User: How does this minibinder sit on its target, the lipid A 3-O-deacylase PagL from Microbulbifer?

Target: MKYLLSVFFLTCSMFASAAGDSNFSLGVGVDHAGLGAKYSINRGKDKYFGSLGWKGFSDQAGSVTGWGLGWEHLVSSDSHSLGTFLGLVEVDYAGDSAVRYHGVALLYNYYFSGFSESSFVLGAAIHAGASSYDGPYYDDNTTGATVKLAYQW

Starting design: DKLALIPILVHNVIVLNYYISRLFRVRRRIAKKGEDDEEDEEEAKELESKIVDTAIKIVYDFTEVLSQ

Computed backbone of the complex, before any changes:
């Protein structure tokens, strides 16, 4: 476990550095697919990203991993962005089943040191999603909001 | 120690998002009923208070982290 995590972080850091216009971040938020990692490529005022993370845990239903893709655009300065995320936006538990909601989120992120720099990131999002589960005891649709805290390298 | 604040911050953001998610569900239930329900409105107010309290903790601890 420890060696795999260390090798993974070293590899991601080296790859991001070699790419020049990319970032890697770890954090909590819908655009991290819960508690997760976000890899992004910067093009001018745009950031295109993918995320992989963990949402929730239940002894009966287990844990849920999620992923998604998104885009952010700088607004007003090098620190503020607005964007969208498509992917797993929420998980709920109904009886022995995990209900996965896939959909869209609207994102706001604040980059304390800048959009393409190593930086703390604070953000918020609103989302809407629909269930992909065909089980009992679930809502077909959901809406919600989340806050985000992350560090980008 | 400031390194100890990072796990606390992560935990509190997760907790904050949990309370926000529950508030949205309570508000949907109230909207579906189409009438006042004292128990639901009290639950919503309790969740709002927990959200504010948790957000204050996050701001305080994050400000301490940034002061480095």
């Amino acid at each position: 476990m420890k060696y795999l995590l260390s090798v993974f972080f070293l590899t991601c850091s080296m790859f991001a550095s070699a790419a020049g216009d990319s970032n890697f971040s770890l954090g909590v938020g819908v655009d991290h697919a819960g508690l997760g990692a976000k890899y992004s490529i910067n093009r001018g005022k745009d950031k295109y990203f993918g995320s992989l993370g963990w949402k929730g845990f239940s002894d009966q239903a287990g844990s849920v991993t999620g992923w998604g893709l998104g885009w952010e655009h700088l607004v007003s300065s090098d620190s503020h962005s607005l964007g969208t995320f498509l992917g797993l936006v929420e998980v709920d538990y109904a009886g022995d089943s995990a209900v996965r909601y896939h959909g869209v989120a609207l994102l706001y992120n604040y980059y304390f040191s800048g959009f393409s720099e190593s930086s703390f990131v604070l953000g918020a999002a609103i989302h809407a999603g629909a269930s992909s589960y065909d089980g009992p005891y679930y809502d077909d649709n959901t809406t919600g909001a989340t806050v985000k805290l992350a560090y980008q390298w | 120690d400031k390194l100890a604040l990072i796990p606390i911050l992560v935990h509190n953001v997760i907790v904050l998002n949990y309370y926000i998610s529950r508030l949205f569900r309570v508000r949907r239930r109230i909207a579906k009923k189409g009438e006042d329900d004292e128990e639901d409105e009290e639950e919503a107010k309790e969740l709002e208070s927990k959200i504010v309290d948790t957000a204050i903790k996050i701001v305080y601890d994050f400000t301490e982290v940034l002061s480095q």

Advisor: Every structure and binding effect described here is a computational prediction, not a measurement. The binder's first helix lies across the target's strands. Its L9, V13, I14, L16, N17, I20 and F24 cover target V28, L149 and the stretch from T143 to V147, while its R25 pairs with target E90 and D92. From the second helix, F62, V65 and L66 meet a greasy patch formed by target F112, F120 and L149.

User: What does F24I do?

Advisor: It is predicted to be damaging. The phenylalanine lies across target T143, G144 and A145, whereas isoleucine reaches only G144. Glycine leaves an exposed surface that a flat ring probably covers better.

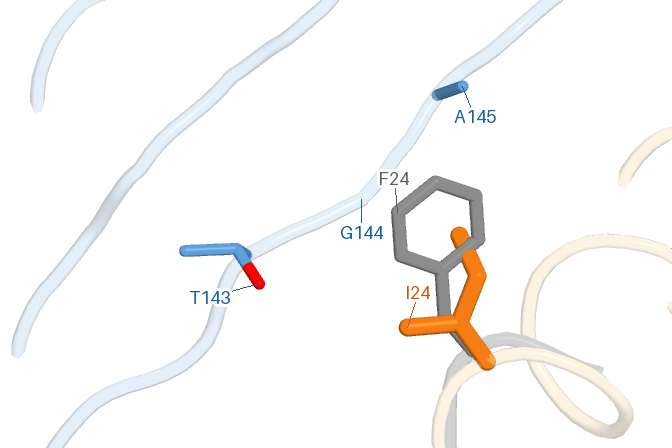
F24I beside target T143, G144 and A145, with the old side chain gray, the new one orange and target residues blue. In every panel, a dashed line is a polar contact in that particular model; the text goes by what most predictions agree on, which may be fewer bonds.

User: And F62Y/L66D?

Advisor: This variant is a far poorer predicted binder, with no reliable placement. The original pair nestles against target F112 and F120, and F62 also reaches L149. A hydroxyl and a charge plausibly suit that oily patch badly, though their effects can't be separated.

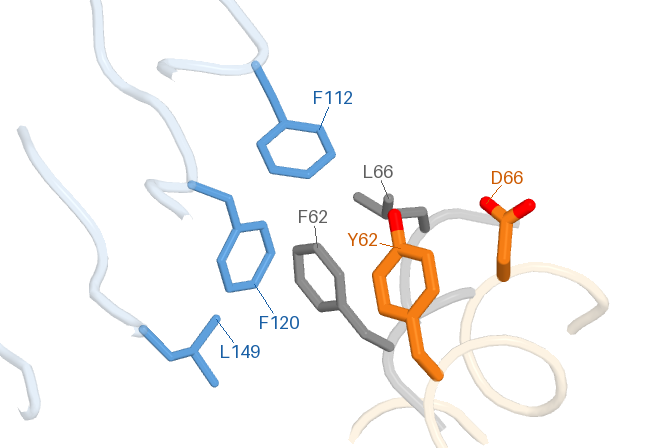
F62Y/L66D with target F112, F120 and L149.

User: What about R28Q?

Advisor: The swap is predicted to be tolerated, without gain. Arginine hydrogen-bonds to the backbone of target T143, while glutamine only grazes D139 and N141 through T143. That bond appears dispensable.

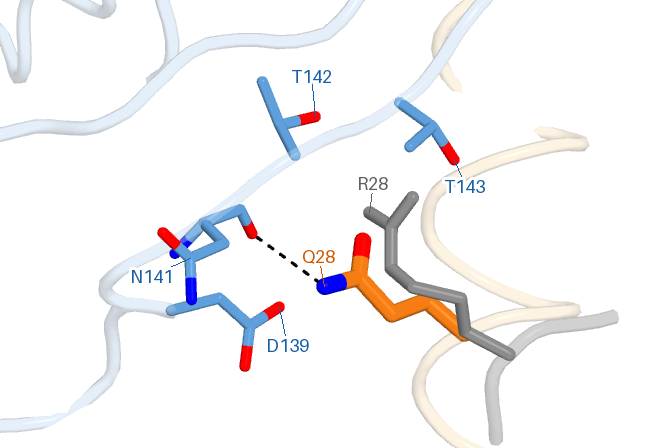
R28Q with target D139, N141, T142 and T143.

User: How does L16Y fare?

Advisor: It is predicted to be severely damaging. Leucine rests against target V147, and with tyrosine the binder has no dependable pose. The larger, more polar ring may not fit there.

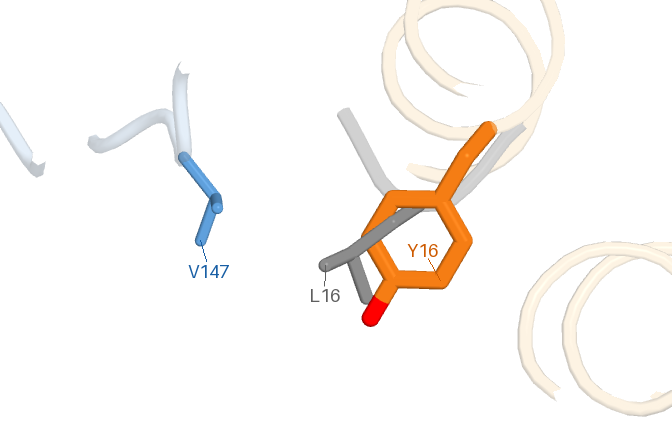
L16Y beside target V147.

User: And the smaller L16A?

Advisor: That gives a poorer predicted binder. Alanine loses steady contact with target V147. Taken with tyrosine, this suggests the position needs a medium-sized hydrophobic side chain.

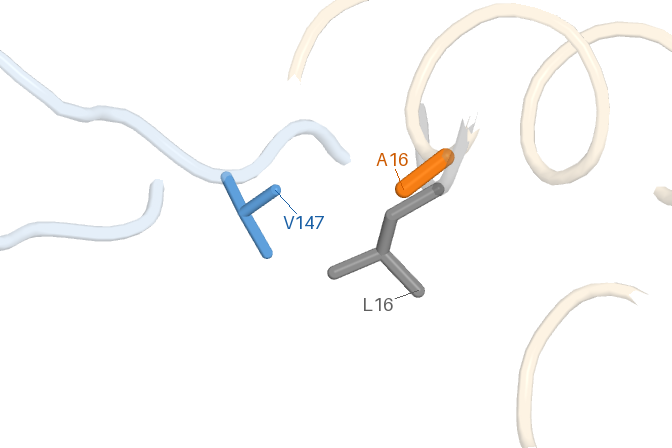
L16A beside target V147.

User: What happens with I14Q/R25Q?

Advisor: Together they are predicted to be damaging. Q14 still lies against target V28, but Q25 replaces the salt bridges to target E90 and D92 with a hydrogen bond to D92. Lost charge pairing is a likely cost, though added polarity beside V28 could contribute.

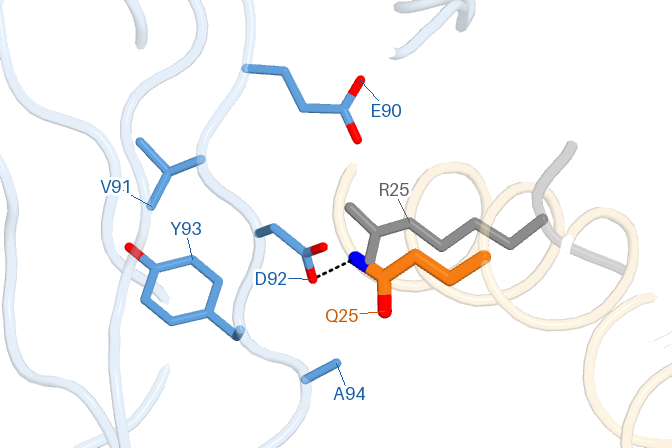
R25Q with target E90, V91, D92, Y93 and A94.

User: And R25P/V65I?

Advisor: The result is a much poorer predicted binder that finds no convincing pose. Proline cannot pair with target E90 and D92, and it tends to disrupt helices. It is the likelier cause, but V65I also changes a residue touching target F120.

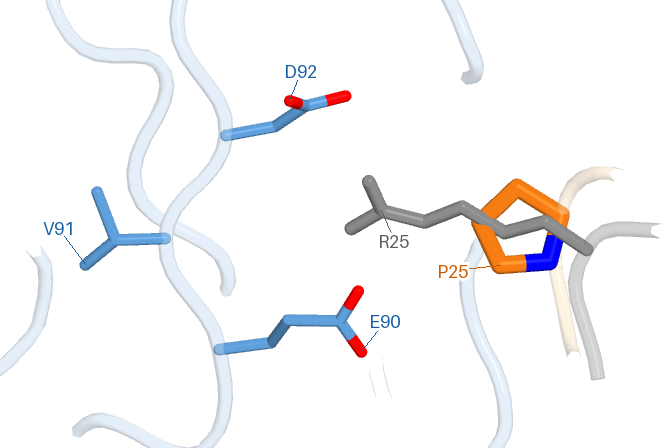
R25P with target E90, V91 and D92.

User: What does S21I do?

Advisor: It is predicted to be advantageous, and becomes the running best. Serine only brushes target E90, whereas isoleucine settles against both E90 and T146. Polar residues have carbon surfaces too, and the larger side chain seems to fill the space beside them.

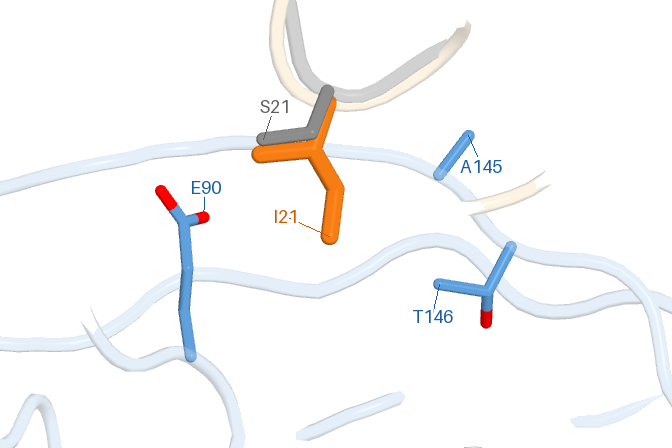
S21I with target E90, A145 and T146.

User: From there, what about I20L/I21A?

Advisor: This is a poorer predicted binder than the running best. Position 20 shifts its contact from target A145 to T146, while A21 loses T146 and scarcely reaches E90. Reopening that space probably hurts, although I20L may share the cost.

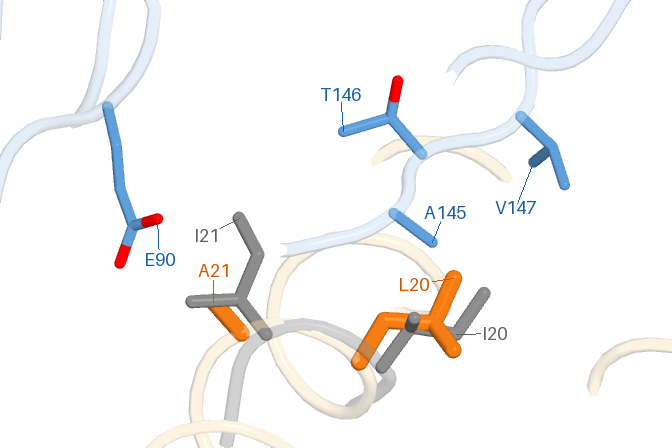
I20L/I21A with target E90, A145, T146 and V147.

User: And I14M/V59I?

Advisor: The pair makes a better predicted binder, and both swaps join S21I in the running best. Methionine keeps the contact with target V28 and extends to L35 and W54, as a long, flexible hydrophobic chain can. Position 59 has no consistent target contact either way. That points to M14, but neither swap appears alone.

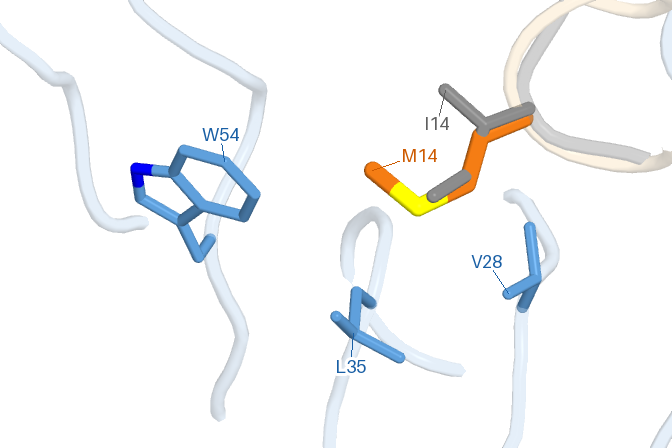
I14M with target V28, L35 and W54.

User: How about V65A?

Advisor: The prediction is that it is damaging. Alanine no longer holds against target F120, and binder L66 loses target F112 too. Valine's bulk may help seat the second helix.

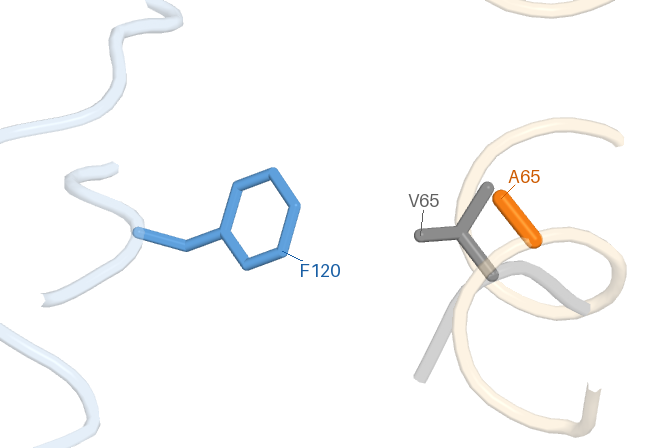
V65A beside target F120.

User: What does K32H change?

Advisor: It is predicted to be tolerated, with essentially no shift. Lysine forms a salt bridge with D139 in a target loop, and histidine makes no lasting contact. This peripheral pairing seems to add little.

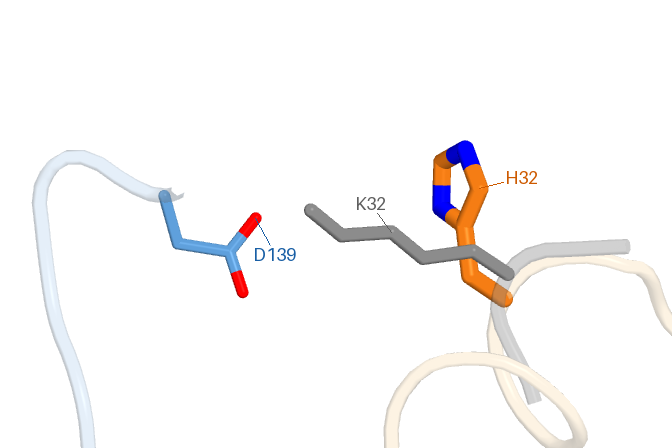
K32H with target D139.

User: And I21R?

Advisor: It yields a poorer predicted binder. Arginine still lies against target E90, but forms no salt bridge and gives up T146. Fit seems to matter more here than complementary charge.

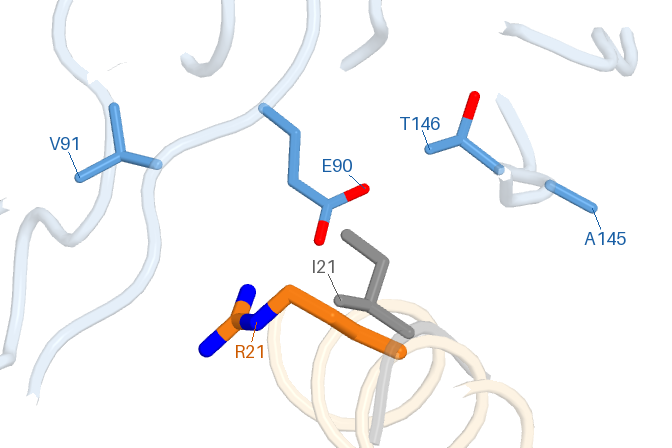
I21R with target E90, V91, A145 and T146.

User: What about F24R?

Advisor: This swap is predicted to be highly damaging, leaving the binder's position uncertain. A flexible, charged chain replaces the ring covering target T143 through A145. As with isoleucine, losing the flat surface probably costs, and the charge may add to it.

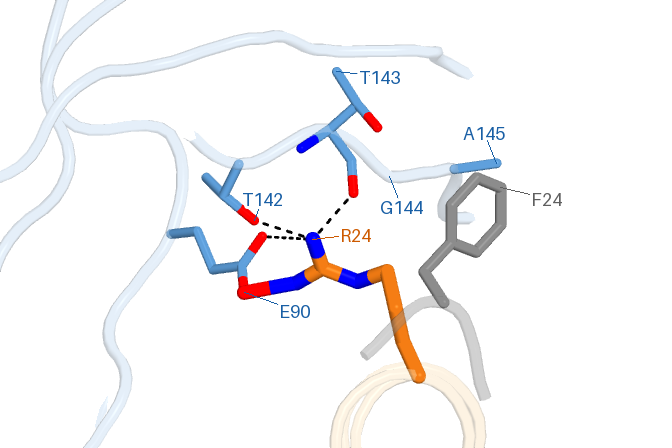
F24R with target E90, T142, T143, G144 and A145.

User: How does K2L fare?

Advisor: It is predicted to be tolerated, and the running best stands. Neither side chain steadily touches the target. Binder L66 loses target F112, a distant change that the local contacts don't explain.

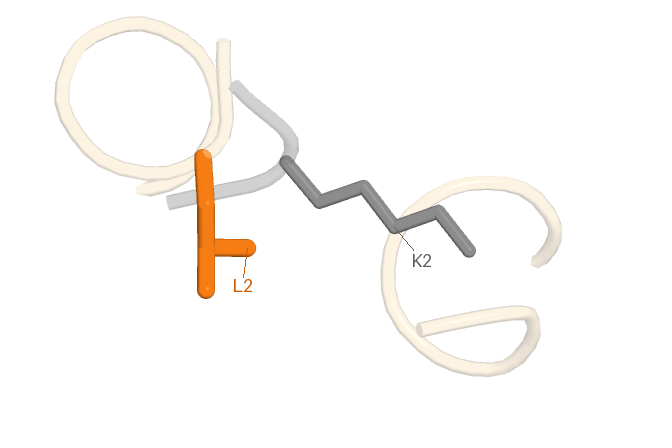
K2L, with the old binder laid onto the new pose and no target residue close enough to draw.

User: And L9I/F62Q?

Advisor: That variant is a far poorer predicted binder. Both original residues press against target L149, which their replacements merely skim. Q62 also lacks the contacts with target F112 and F120, while binder V65 loses F120 and L66 loses F112. The hydrophobic cluster appears to loosen, though neither swap can be singled out.

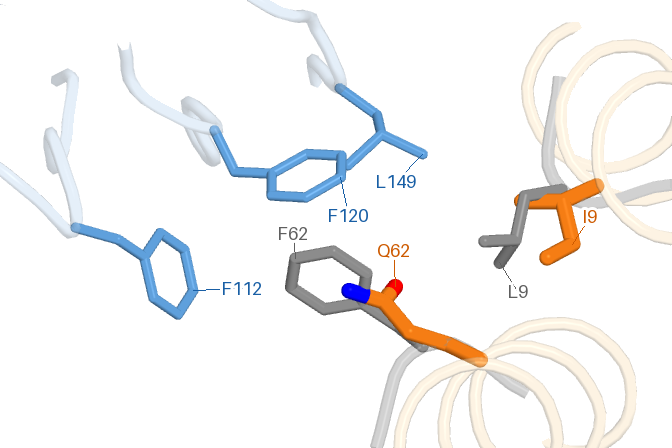
L9I/F62Q with target F112, F120 and L149.

User: What happens with L9Y/I21V?

Advisor: The combination is predicted to be strongly damaging. Y9 hardly meets target L149, and V21 keeps E90 but loses T146. Binder V10 gains target V28, yet binder F62 loses F120 and L149, and V65 loses F120. The bulky tyrosine may displace the second helix, with the shorter valine possibly adding to the loss.

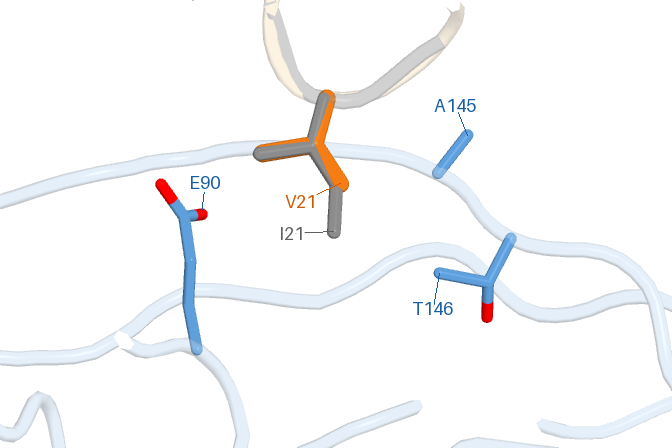
I21V with target E90, A145 and T146.

User: And K32A?

Advisor: It is predicted to be tolerated, leaving the running best unchanged. Like histidine, alanine drops the salt bridge to target D139, again suggesting that this pairing is optional.

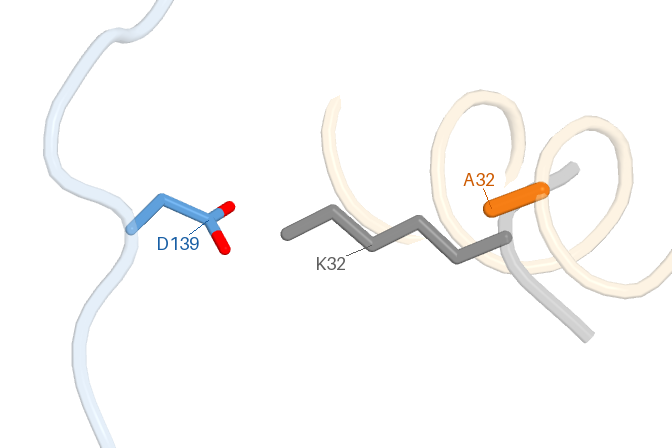
K32A with target D139.

User: Which design is best overall?

Advisor: The one carrying I14M/S21I/V59I, a far better predicted binder than the start, with a confidently modelled interface.

Final design: DKLALIPILVHNVMVLNYYIIRLFRVRRRIAKKGEDDEEDEEEAKELESKIVDTAIKIIYDFTEVLSQ

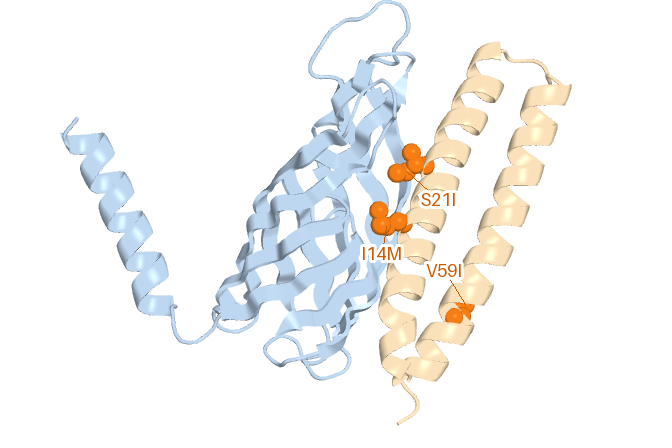
The whole final complex, with the target pale blue, the binder pale orange and side chains that differ from the start as orange spheres.

User: What does this target want from a binder?

Advisor: The predictions favor well-fitted hydrophobic side chains along its strands. On the first helix, that means leucine at 16 against target V147, isoleucine at 21 against E90 and T146, and a flat phenylalanine at 24 over G144. Methionine at 14, reaching target L35 and W54, probably helps too. Binder V13, N17 and I20 complete this face, with N17 hydrogen-bonding to the backbone of target V147, though none is varied alone.

They also favor keeping binder L9, F62, V65 and L66 around target F112, F120 and L149, and R25 opposite target E90 and D92. Much of that evidence comes from paired swaps. Binder positions 2, 28 and 32 look more forgiving.

They disfavor polar groups in the hydrophobic cluster, arginine at 21 or 24, and probably proline within the helix. Size matters in both directions: alanine at 16 or 65 loses contact, while tyrosine at 16, and perhaps at 9, seems too large.